Side-chain substitutions in a nanobody against host attachment protein

The target is host attachment protein: MSRFDIGHKSWVIVCDGAKALFLRNDGDAGLVNLTVVDHQSQPDEATRDLGSDRPGRVHQSQGAGRSAMEDTDWHEQAEADFLKDVAGKIEKLVQSHEIKAMILVAPPKALGILRPELASLPEGVLRAEVDKDLVKMTVPEIEKHLAALR

The starting binder is a nanobody (VHH) of 119 residues: EVQLLESGGGEVQPGGSLRLSCAASGFTFSLSQMSWYRQAPGKQREWVSVIYVSGITRYAESVKGRFTISRDNAKNTLYLQMSSLRAEDTAVYYCAKDVVKFGDAGFYWGQGTLVTVKP

In silico complex, binder last:
């Protein structure tokens, strides 16, 4: 069984290629209480309306000079850029001693991008990686999932 | 409290240039992803550009190559350098910061600054 504890003031960074939650445990390892410290989202050009309805993506519809391969490359590059920024923010928080211990929660593709970017972190800071896509869940749901993984 | 104050808008001829500024306070600017949005009359607000914490930038296709987003963390100021302006760039431009309150995502917005591209 993988062993990880979320100690007092340890951070839990939950992300995928489009969104990141920066959480901190204001409880202890026995009674986890995650507080949201920060949030980051990749802008979505096609859904930048801020109303209650999410209209479809109309500007990609036809006759554009882009191939399906170019569209795929654009999305992959956008996800990579976002995740590199998440890693850079983690590094800044570690350098400022706000993060002394952390757990990283992300799908395998995102972990693959983040891992090389976080290679310079001091030993012992990254305590565990959890290969789950939990970023769309509420904080209580995230706590429940992490508690179930002990 | 979060405050965002845009400036630098005005009238310009096609092909001209303008530089927008956004003075920010009430949060740790250097640790915040910052964006520009715009809203033309009768249209929905649309994303223009983002600058990430690391300095990585991205642009909407309609402005790529013509607009440059930048930041000065020492001055808590976000910039948008606009060049080769076109009539379709006429809009109110807004500075934006992501926010999470009570589990809900959203944005803080400035008051906006009007850019008008006239013949």
């Amino acid at each position: 069984m993988s062993r990880f504890d979320i100690g007092h003031k340890s951070w839990v960074i939950v992300c995928d290629g489009a969104k990141a939650l920066f959480l901190r445990n204001d409880g202890d390892a026995g009674l986890v209480n995650l507080t949201v410290v920060d949030h980051q989202s990749q802008p979505d050009e096609a859904t930048r309306d801020l109303g209650s309805d999410r209209p479809g993506r109309v500007h990609q519809s036809q006759g554009a000079g882009r191939s399906a391969m170019e569209d795929t490359d654009w999305h992959e590059q956008a996800e990579a850029d976002f995740l590199k920024d998440v890693a850079g923010k983690i590094e800044k928080l570690v350098q400022s001693h706000e993060i002394k211990a952390m757990i990283l929660v992300a799908p395998p593709k995102a972990l693959g991008i983040l891992r090389p970017e976080l290679a310079s972190l001091p030993e012992g800071v990254l305590r565990a990686e959890v290969d789950k896509d939990l970023v769309k869940m509420t904080v209580p749901e995230i706590e429940k999932h992490l508690a179930a993984l002990r | 409290e979060v405050q965002l104050l845009e400036s630098g808008g005005g009238e310009v001829q096609p092909g001209g240039s303008l530089r927008l500024s956004c003075a920010a306070s009430g949060f740790t600017f250097s640790l915040s992803q910052m964006s520009w949005y715009r809203q033309a009359p009768g249209k929905q607000r649309e994303w223009v550009s983002v600058i990430y914490v690391s300095g990585i930038t991205r642009y909407a296709e309609s402005v790529k190559g013509r607009f440059t987003i930048s930041r000065d963390n020492a001055k808590n100021t976000l910039y948008l350098q606009m060049s080769s302006l076109r009539a379709e760039d006429t809009a109110v431009y807004y500075c934006a910061k992501d926010v999470v309150k009570f589990g809900d995502a959203g944005f803080y917005w400035g008051q906006g600054t009007l850019v008008t591209v006239k013949p």

The site on the target spans strand residues L21 and L34 to S41, the loop that follows, and a helical face from W74 to L93. It mixes hydrophobic, polar and charged side chains. All structures and binding outcomes here are computed predictions, not experimental measurements.

Numbering runs sequentially along each chain and follows no antibody scheme, and CDR1 to CDR3 are the binder's variable loops. Each mutant is made from, and compared with, the best design so far, called the incumbent.

The first mutant is V100A/G103N, in CDR3. The starting binder has no reliably modelled position on the target, so the old residues have no assignable contacts. For this variant, the predicted affinity improves, and it becomes the incumbent. A100 grazes target H39, while N103 makes no steady contact. A change in loop shape may be responsible, but neither substitution can be credited alone.

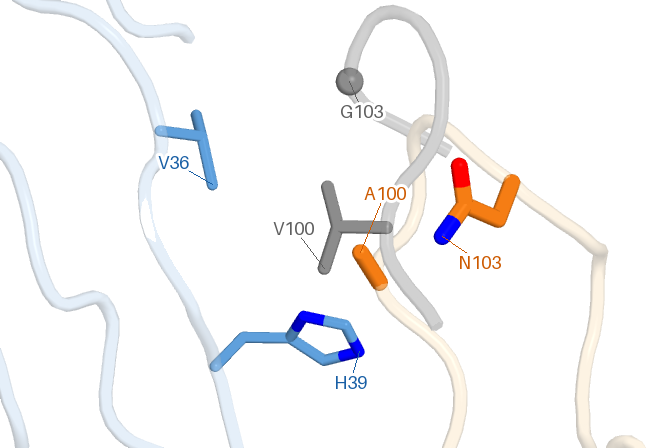
V100A/G103N near target V36 and H39, with old side chains in gray, new ones in orange and target residues in blue. These views use one predicted model apiece and draw its polar contacts as dashes; the text follows the consensus of the predictions, so the two can differ.

V50F/R58I/A100H alters CDR2 and CDR3. V50 rests on target P43, and A100 brushes target H39. R58 lies along target W74, Q77, A78 and D81, with a hydrogen bond to the W74 backbone and a salt bridge to D81. Bearing these substitutions, the binder is predicted to bind far less strongly. No dependable pose remains. Crowding by the larger rings or loss of the arginine could each be the cause.

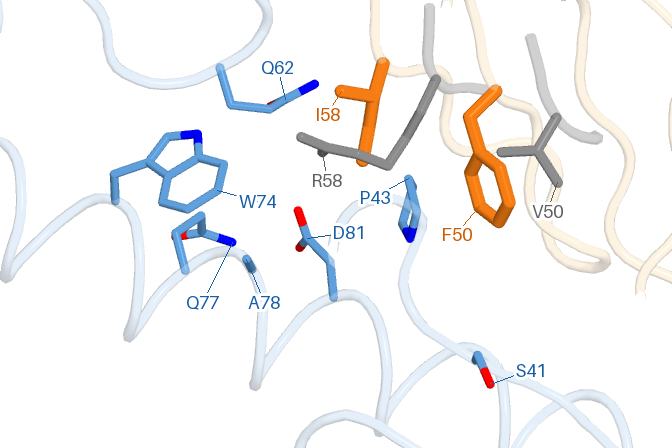
R58I and V50F with target P43, W74, Q77, A78 and D81.

D98N replaces a CDR3 aspartate that hydrogen bonds to the backbone and side chain of target S41. Set against the incumbent, its predicted binding is judged better, and the substitution is carried forward. N98 packs against target H39 in a shifted pose. Binder K97 gains a salt bridge to target D38, binder V99 meets target S41, and binder W47 moves from target W74 to E45. Binder Q33 loses its hydrogen bond to target Q40, and binder Y52 leaves target D81. Asparagine keeps the shape of aspartate without its charge, which probably eases the approach to the target's acidic D38.

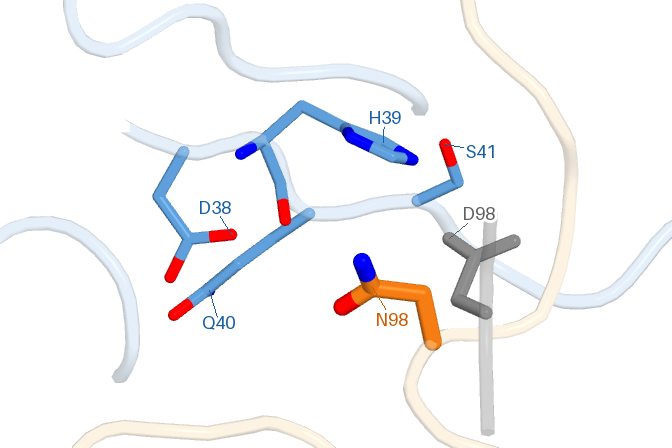
D98N beside target D38, H39, Q40 and S41.

A105P changes a CDR3 alanine that lightly touches target H39. In its presence, modelled binding appears diminished. The proline has no steady contact, and the binder shifts. Its Y37 and F102 reach target P43 and T138, respectively, but its Q33, W47 and K97 lose contacts with target Q40, E45 and D38. Proline restricts the backbone, perhaps in a way that this version of the loop accommodates poorly.

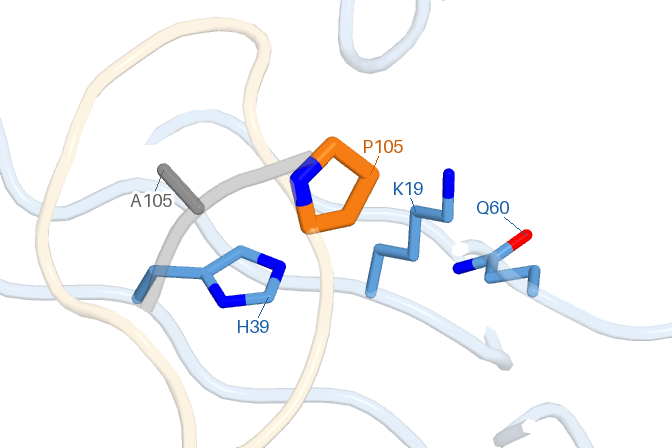
A105P with target K19, H39 and Q60, the old binder laid onto the new pose.

R58S shortens the arginine that now lies against target A78 and forms a salt bridge with target D81. With R58S in place, predicted binding falls sharply. The binder can no longer be placed with confidence. Serine is polar, but probably too short to reach this helix.

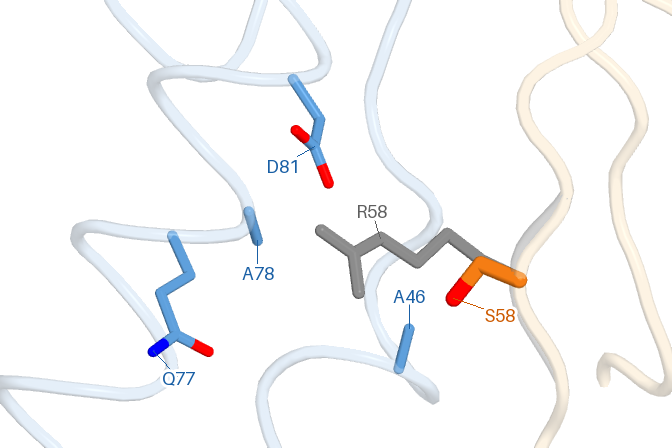
R58S laid onto the earlier pose, near target Q77, A78 and D81.

V53K/V99L/G106Q enlarges three residues. V53 packs against target K92 and bonds through its backbone to target D85. V99 lies over target S41, Q42 and P43, and G106 skims target H39. Relative to the incumbent, the mutant is predicted to strongly disfavor complex formation. No reliable pose emerges. A lysine beside target K92 may be repelled, although the added bulk in CDR3 could also matter.

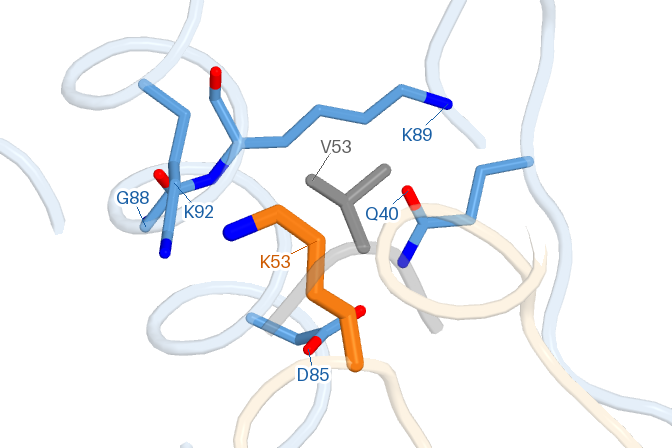
V53K among target D85, G88, K89 and K92.

In K101E/Y108M, the old K101 only grazes target H39, and Y108 has no steady partner. For this variant, the computed affinity declines steeply. Neither new residue holds a contact, yet the pose moves, separating binder Q33, K97 and V99 from target Q40, D38 and S41, respectively. Reversing a charge may make CDR3 less suited to a strand that carries an aspartate.

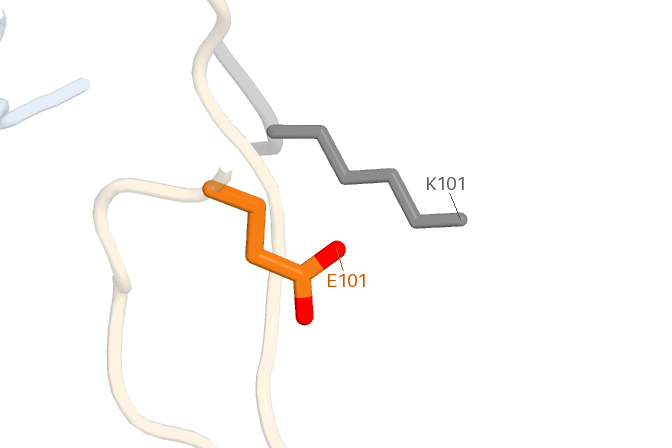
K101E, with the old binder laid onto the new pose and no target residue close enough to draw.

A100V restores the starting valine, replacing an alanine whose backbone now hydrogen bonds to target H39. Bearing this substitution, the binder is expected to bind much less strongly. Its placement becomes uncertain. Valine branches close to the backbone and may not fit the conformation that CDR3 adopts in this incumbent.

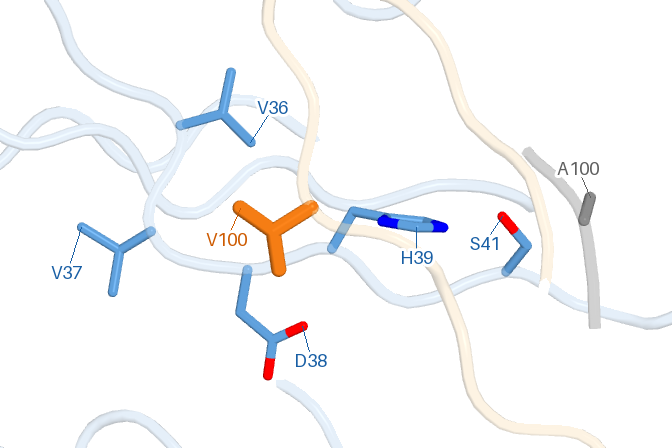
A100V laid onto the earlier pose, along target V36, V37, D38 and H39.

L31E/V53K/I56T replaces three aliphatic residues in CDR1 and CDR2. L31 and V53 both lean on target K92, with backbone hydrogen bonds to target K89 and D85, respectively, and I56 rests on target D81. Compared with the incumbent, its predicted binding is judged far worse. The complex has no well-defined arrangement. Charged target residues also offer nonpolar stems for packing, and these more polar replacements may cover them poorly.

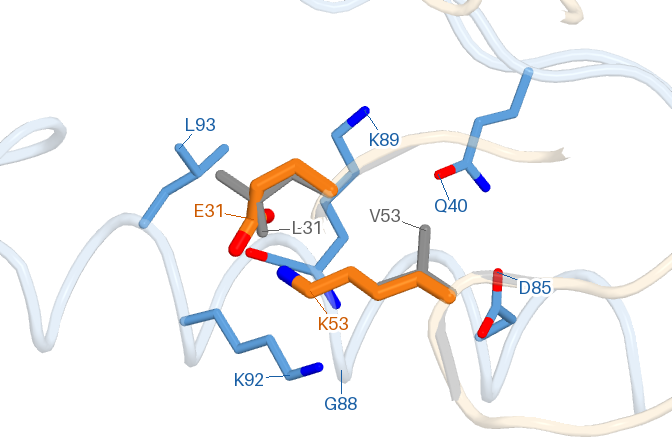
V53K and L31E laid onto the earlier pose, facing target D85, K89, K92 and L93.

Y108M alone changes the CDR3 tyrosine that has no lasting target contact. In its presence, predicted binding appears diminished. Methionine finds no partner either, but the backbone bond from binder A100 to target H39 disappears, suggesting an indirect effect on the loop. The decline is smaller than with K101E/Y108M, so K101E probably adds a cost of its own.

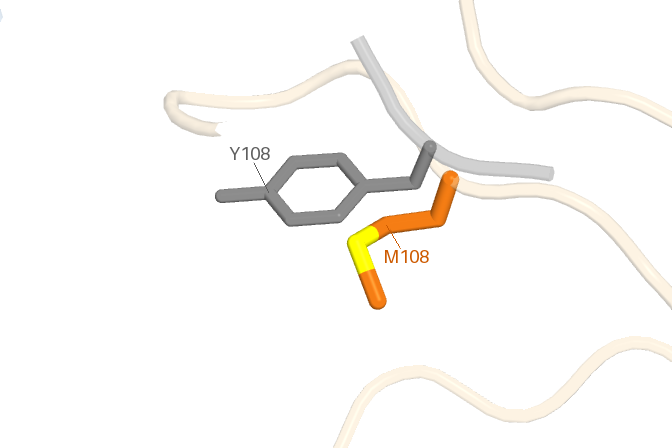
Y108M, with no target residue close enough to draw.

R58V/A100H/F102A replaces the arginine paired with target D81, the alanine bonded to target H39, and a phenylalanine lying against target L21 and H39. With these in place, modelled binding falls a long way. No trustworthy pose is found. Contacts with both helix and strand are at stake, so the loss cannot be assigned to one substitution.

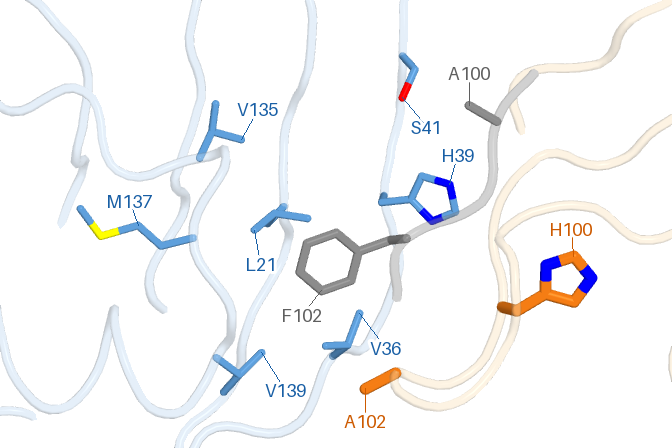
F102A and A100H laid onto the earlier pose, near target L21, V36, H39 and V139.

L31G/V53S/G106Y trims the two binder residues that rest on target K92 and adds a ring where glycine skims target H39. Relative to the incumbent, the mutant seems, by prediction, to greatly disfavor complex formation. It has no settled position on the target. Lost packing at the helix and crowding at the strand are both plausible causes.

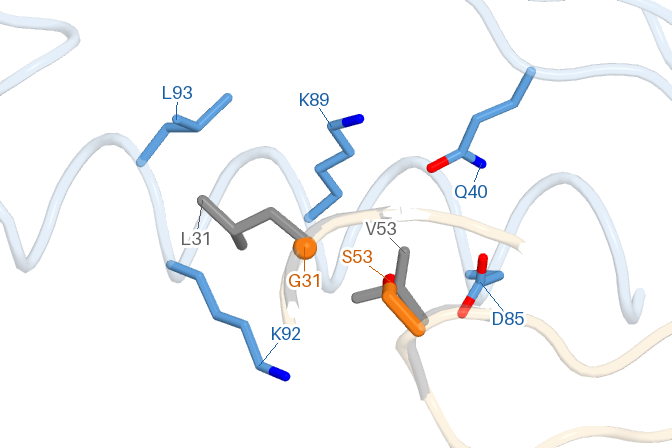
V53S and L31G laid onto the earlier pose, with target D85, K89 and K92.

R58L puts leucine in place of the arginine that contacts target A78 and D81. For this variant, the predicted affinity declines greatly. The pose is again uncertain. Taken with R58S, this suggests that neither hydrophobic bulk nor polarity suffices, and that the position needs reach together with a group able to complement an acid.

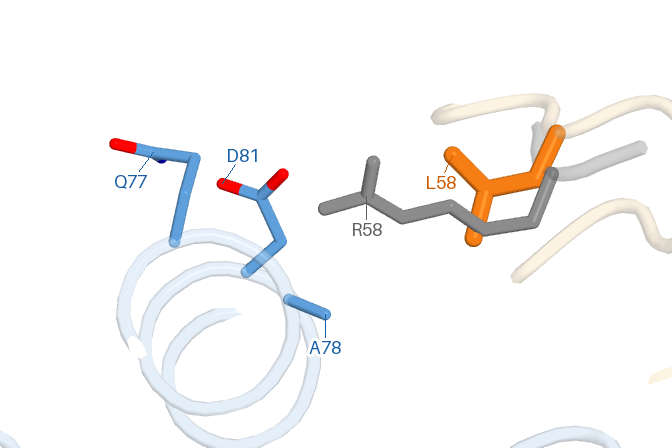
R58L opposite target Q77, A78 and D81.

In Q33R/K97R/F102I, the old Q33 packs against target Q40 and bonds to the backbone of target S41. K97 pairs with target D38, and F102 covers target L21 and H39. Bearing these substitutions, the binder is computed to bind far less strongly. No reliable complex remains to show why. K97R keeps the charge and F102I the hydrophobicity, so their altered shapes or the new charge at position 33 may be responsible.

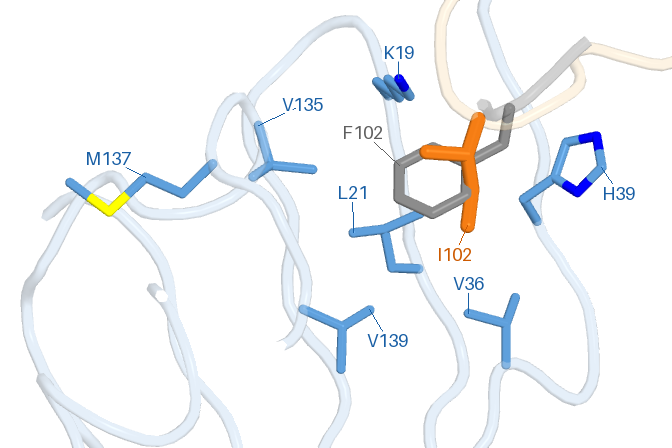
F102I near target L21, V36, H39 and V139.

S30Q/R58W changes a CDR1 serine that brushes target K92 and the arginine paired with target D81. Weighed against the incumbent, its predicted binding is judged worse. Q30 still only brushes target K92, while W58 lies on target Q77 and A78 and hydrogen bonds to D81. The pose shifts, drawing binder W47 off target E45 and binder V99 off target S41 and P43. Tryptophan has reach and a hydrogen bond donor, which may explain why this mutant loses less than R58S or R58L.

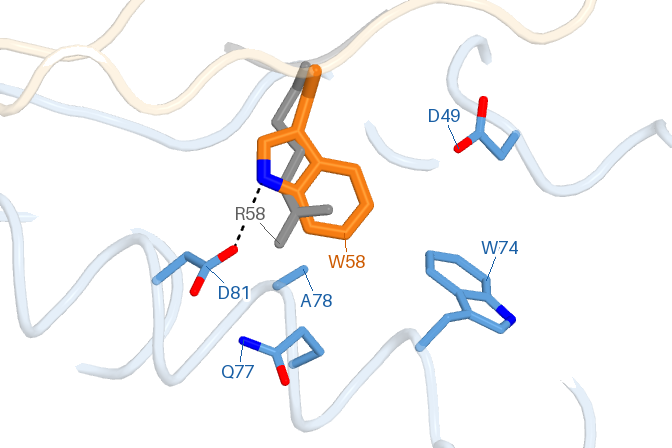
R58W with target W74, Q77, A78 and D81.

F102P removes the ring that rests on target L21 and H39. In its presence, computed binding appears diminished. Proline touches target V36 instead. As the pose moves, binder W47 gains target D44, but binder Q33 loses its packing on target Q40, and binder V99 leaves target S41 and P43. Either the smaller surface or the stiffer backbone could account for this.

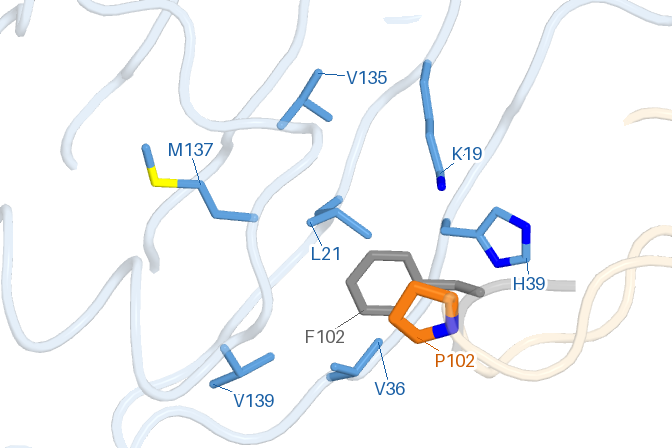
F102P beside target L21, V36 and H39.

A100V/A105P/Y108M combines three CDR3 substitutions already tried singly. In the incumbent, A100 bonds through its backbone to target H39, A105 grazes the same histidine, and Y108 has no steady partner. With all three in place, predicted binding rises greatly, and the mutant becomes the incumbent.

In the shifted pose, V100 packs against target V36 and P105 against target H39, while M108 still lacks a steady contact. New hydrogen bonds join binder N98 to target S41, the binder's V99 backbone to target H39, and binder N103 to the target's L34 backbone. Binder K97 gives up its salt bridge to target D38, and V99 its packing on target S41 and P43. Each substitution alone lowers predicted binding, so their effects are not additive. Together they probably favor a loop conformation that none supports alone.

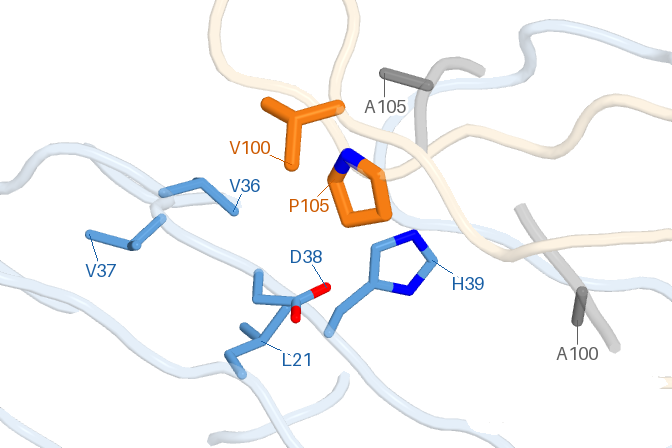
A100V and A105P with target L21, V36 and H39, the old binder laid onto the new pose.

R58K replaces an arginine that, in the new pose, packs only against target A78. Relative to the incumbent, it seems to leave predicted complex formation essentially unaffected, and arginine is retained. Lysine lies against target D81 and forms a salt bridge with it. Either long, positive side chain apparently suits this part of the helix.

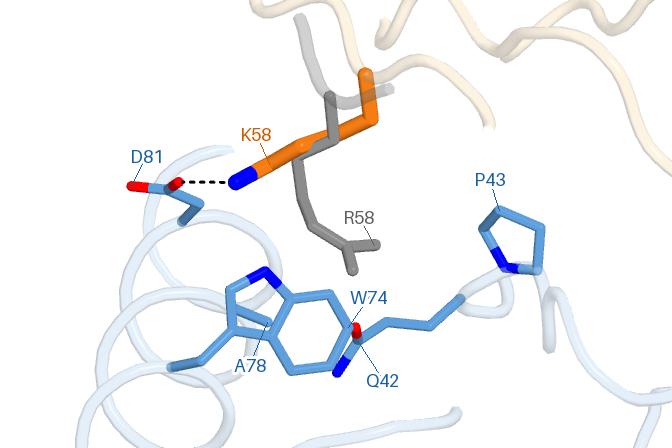
R58K near target W74, A78 and D81.

The best design overall is the A100V/A105P/Y108M mutant, which has a confidently modelled interface and is predicted to bind far better than the start. Because position 100 returns to valine, its net change is D98N/G103N/A105P/Y108M.

Its sequence is: EVQLLESGGGEVQPGGSLRLSCAASGFTFSLSQMSWYRQAPGKQREWVSVIYVSGITRYAESVKGRFTISRDNAKNTLYLQMSSLRAEDTAVYYCAKNVVKFNDPGFMWGQGTLVTVKP

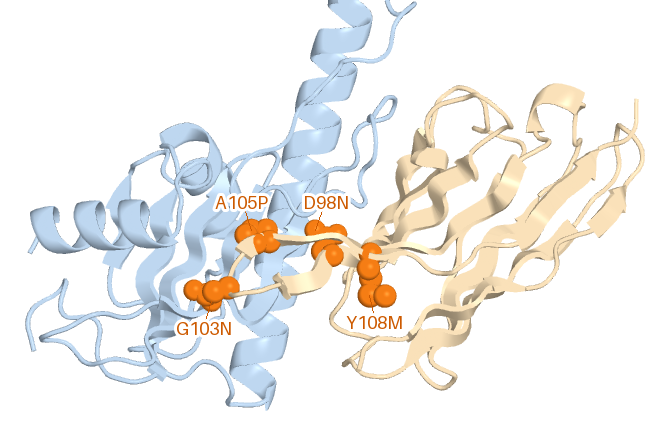
The final complex, with the target pale blue, the binder pale orange and side chains that differ from the start as orange spheres.

Along the target's helix, the predictions favor aliphatic side chains at binder positions 31 and 53 against target K92, and at 56 against target D81, although these are varied only in combination. Binder Y52 and S54 add packing and hydrogen bonds around target D85. Binder position 58 is best served by arginine or lysine. Nearby, binder W47 and V50 cover target P43, and binder Q33 meets target Q40 and S41.

Along the strand, the predictions favor neutral hydrogen bonding and compact packing from CDR3. Asparagine at 98 engages target H39 and S41, and asparagine at 103 bonds to the target backbone at L34 and V36. The backbones of binder V99 and G106 also bond to target H39, and binder V100, P105 and M108 are favored as a set. The predictions disfavor serine or leucine at binder position 58 and, in the backgrounds tested, acidic residues at 98 or 101, proline at 102, and combinations that make 53 polar or 106 bulky.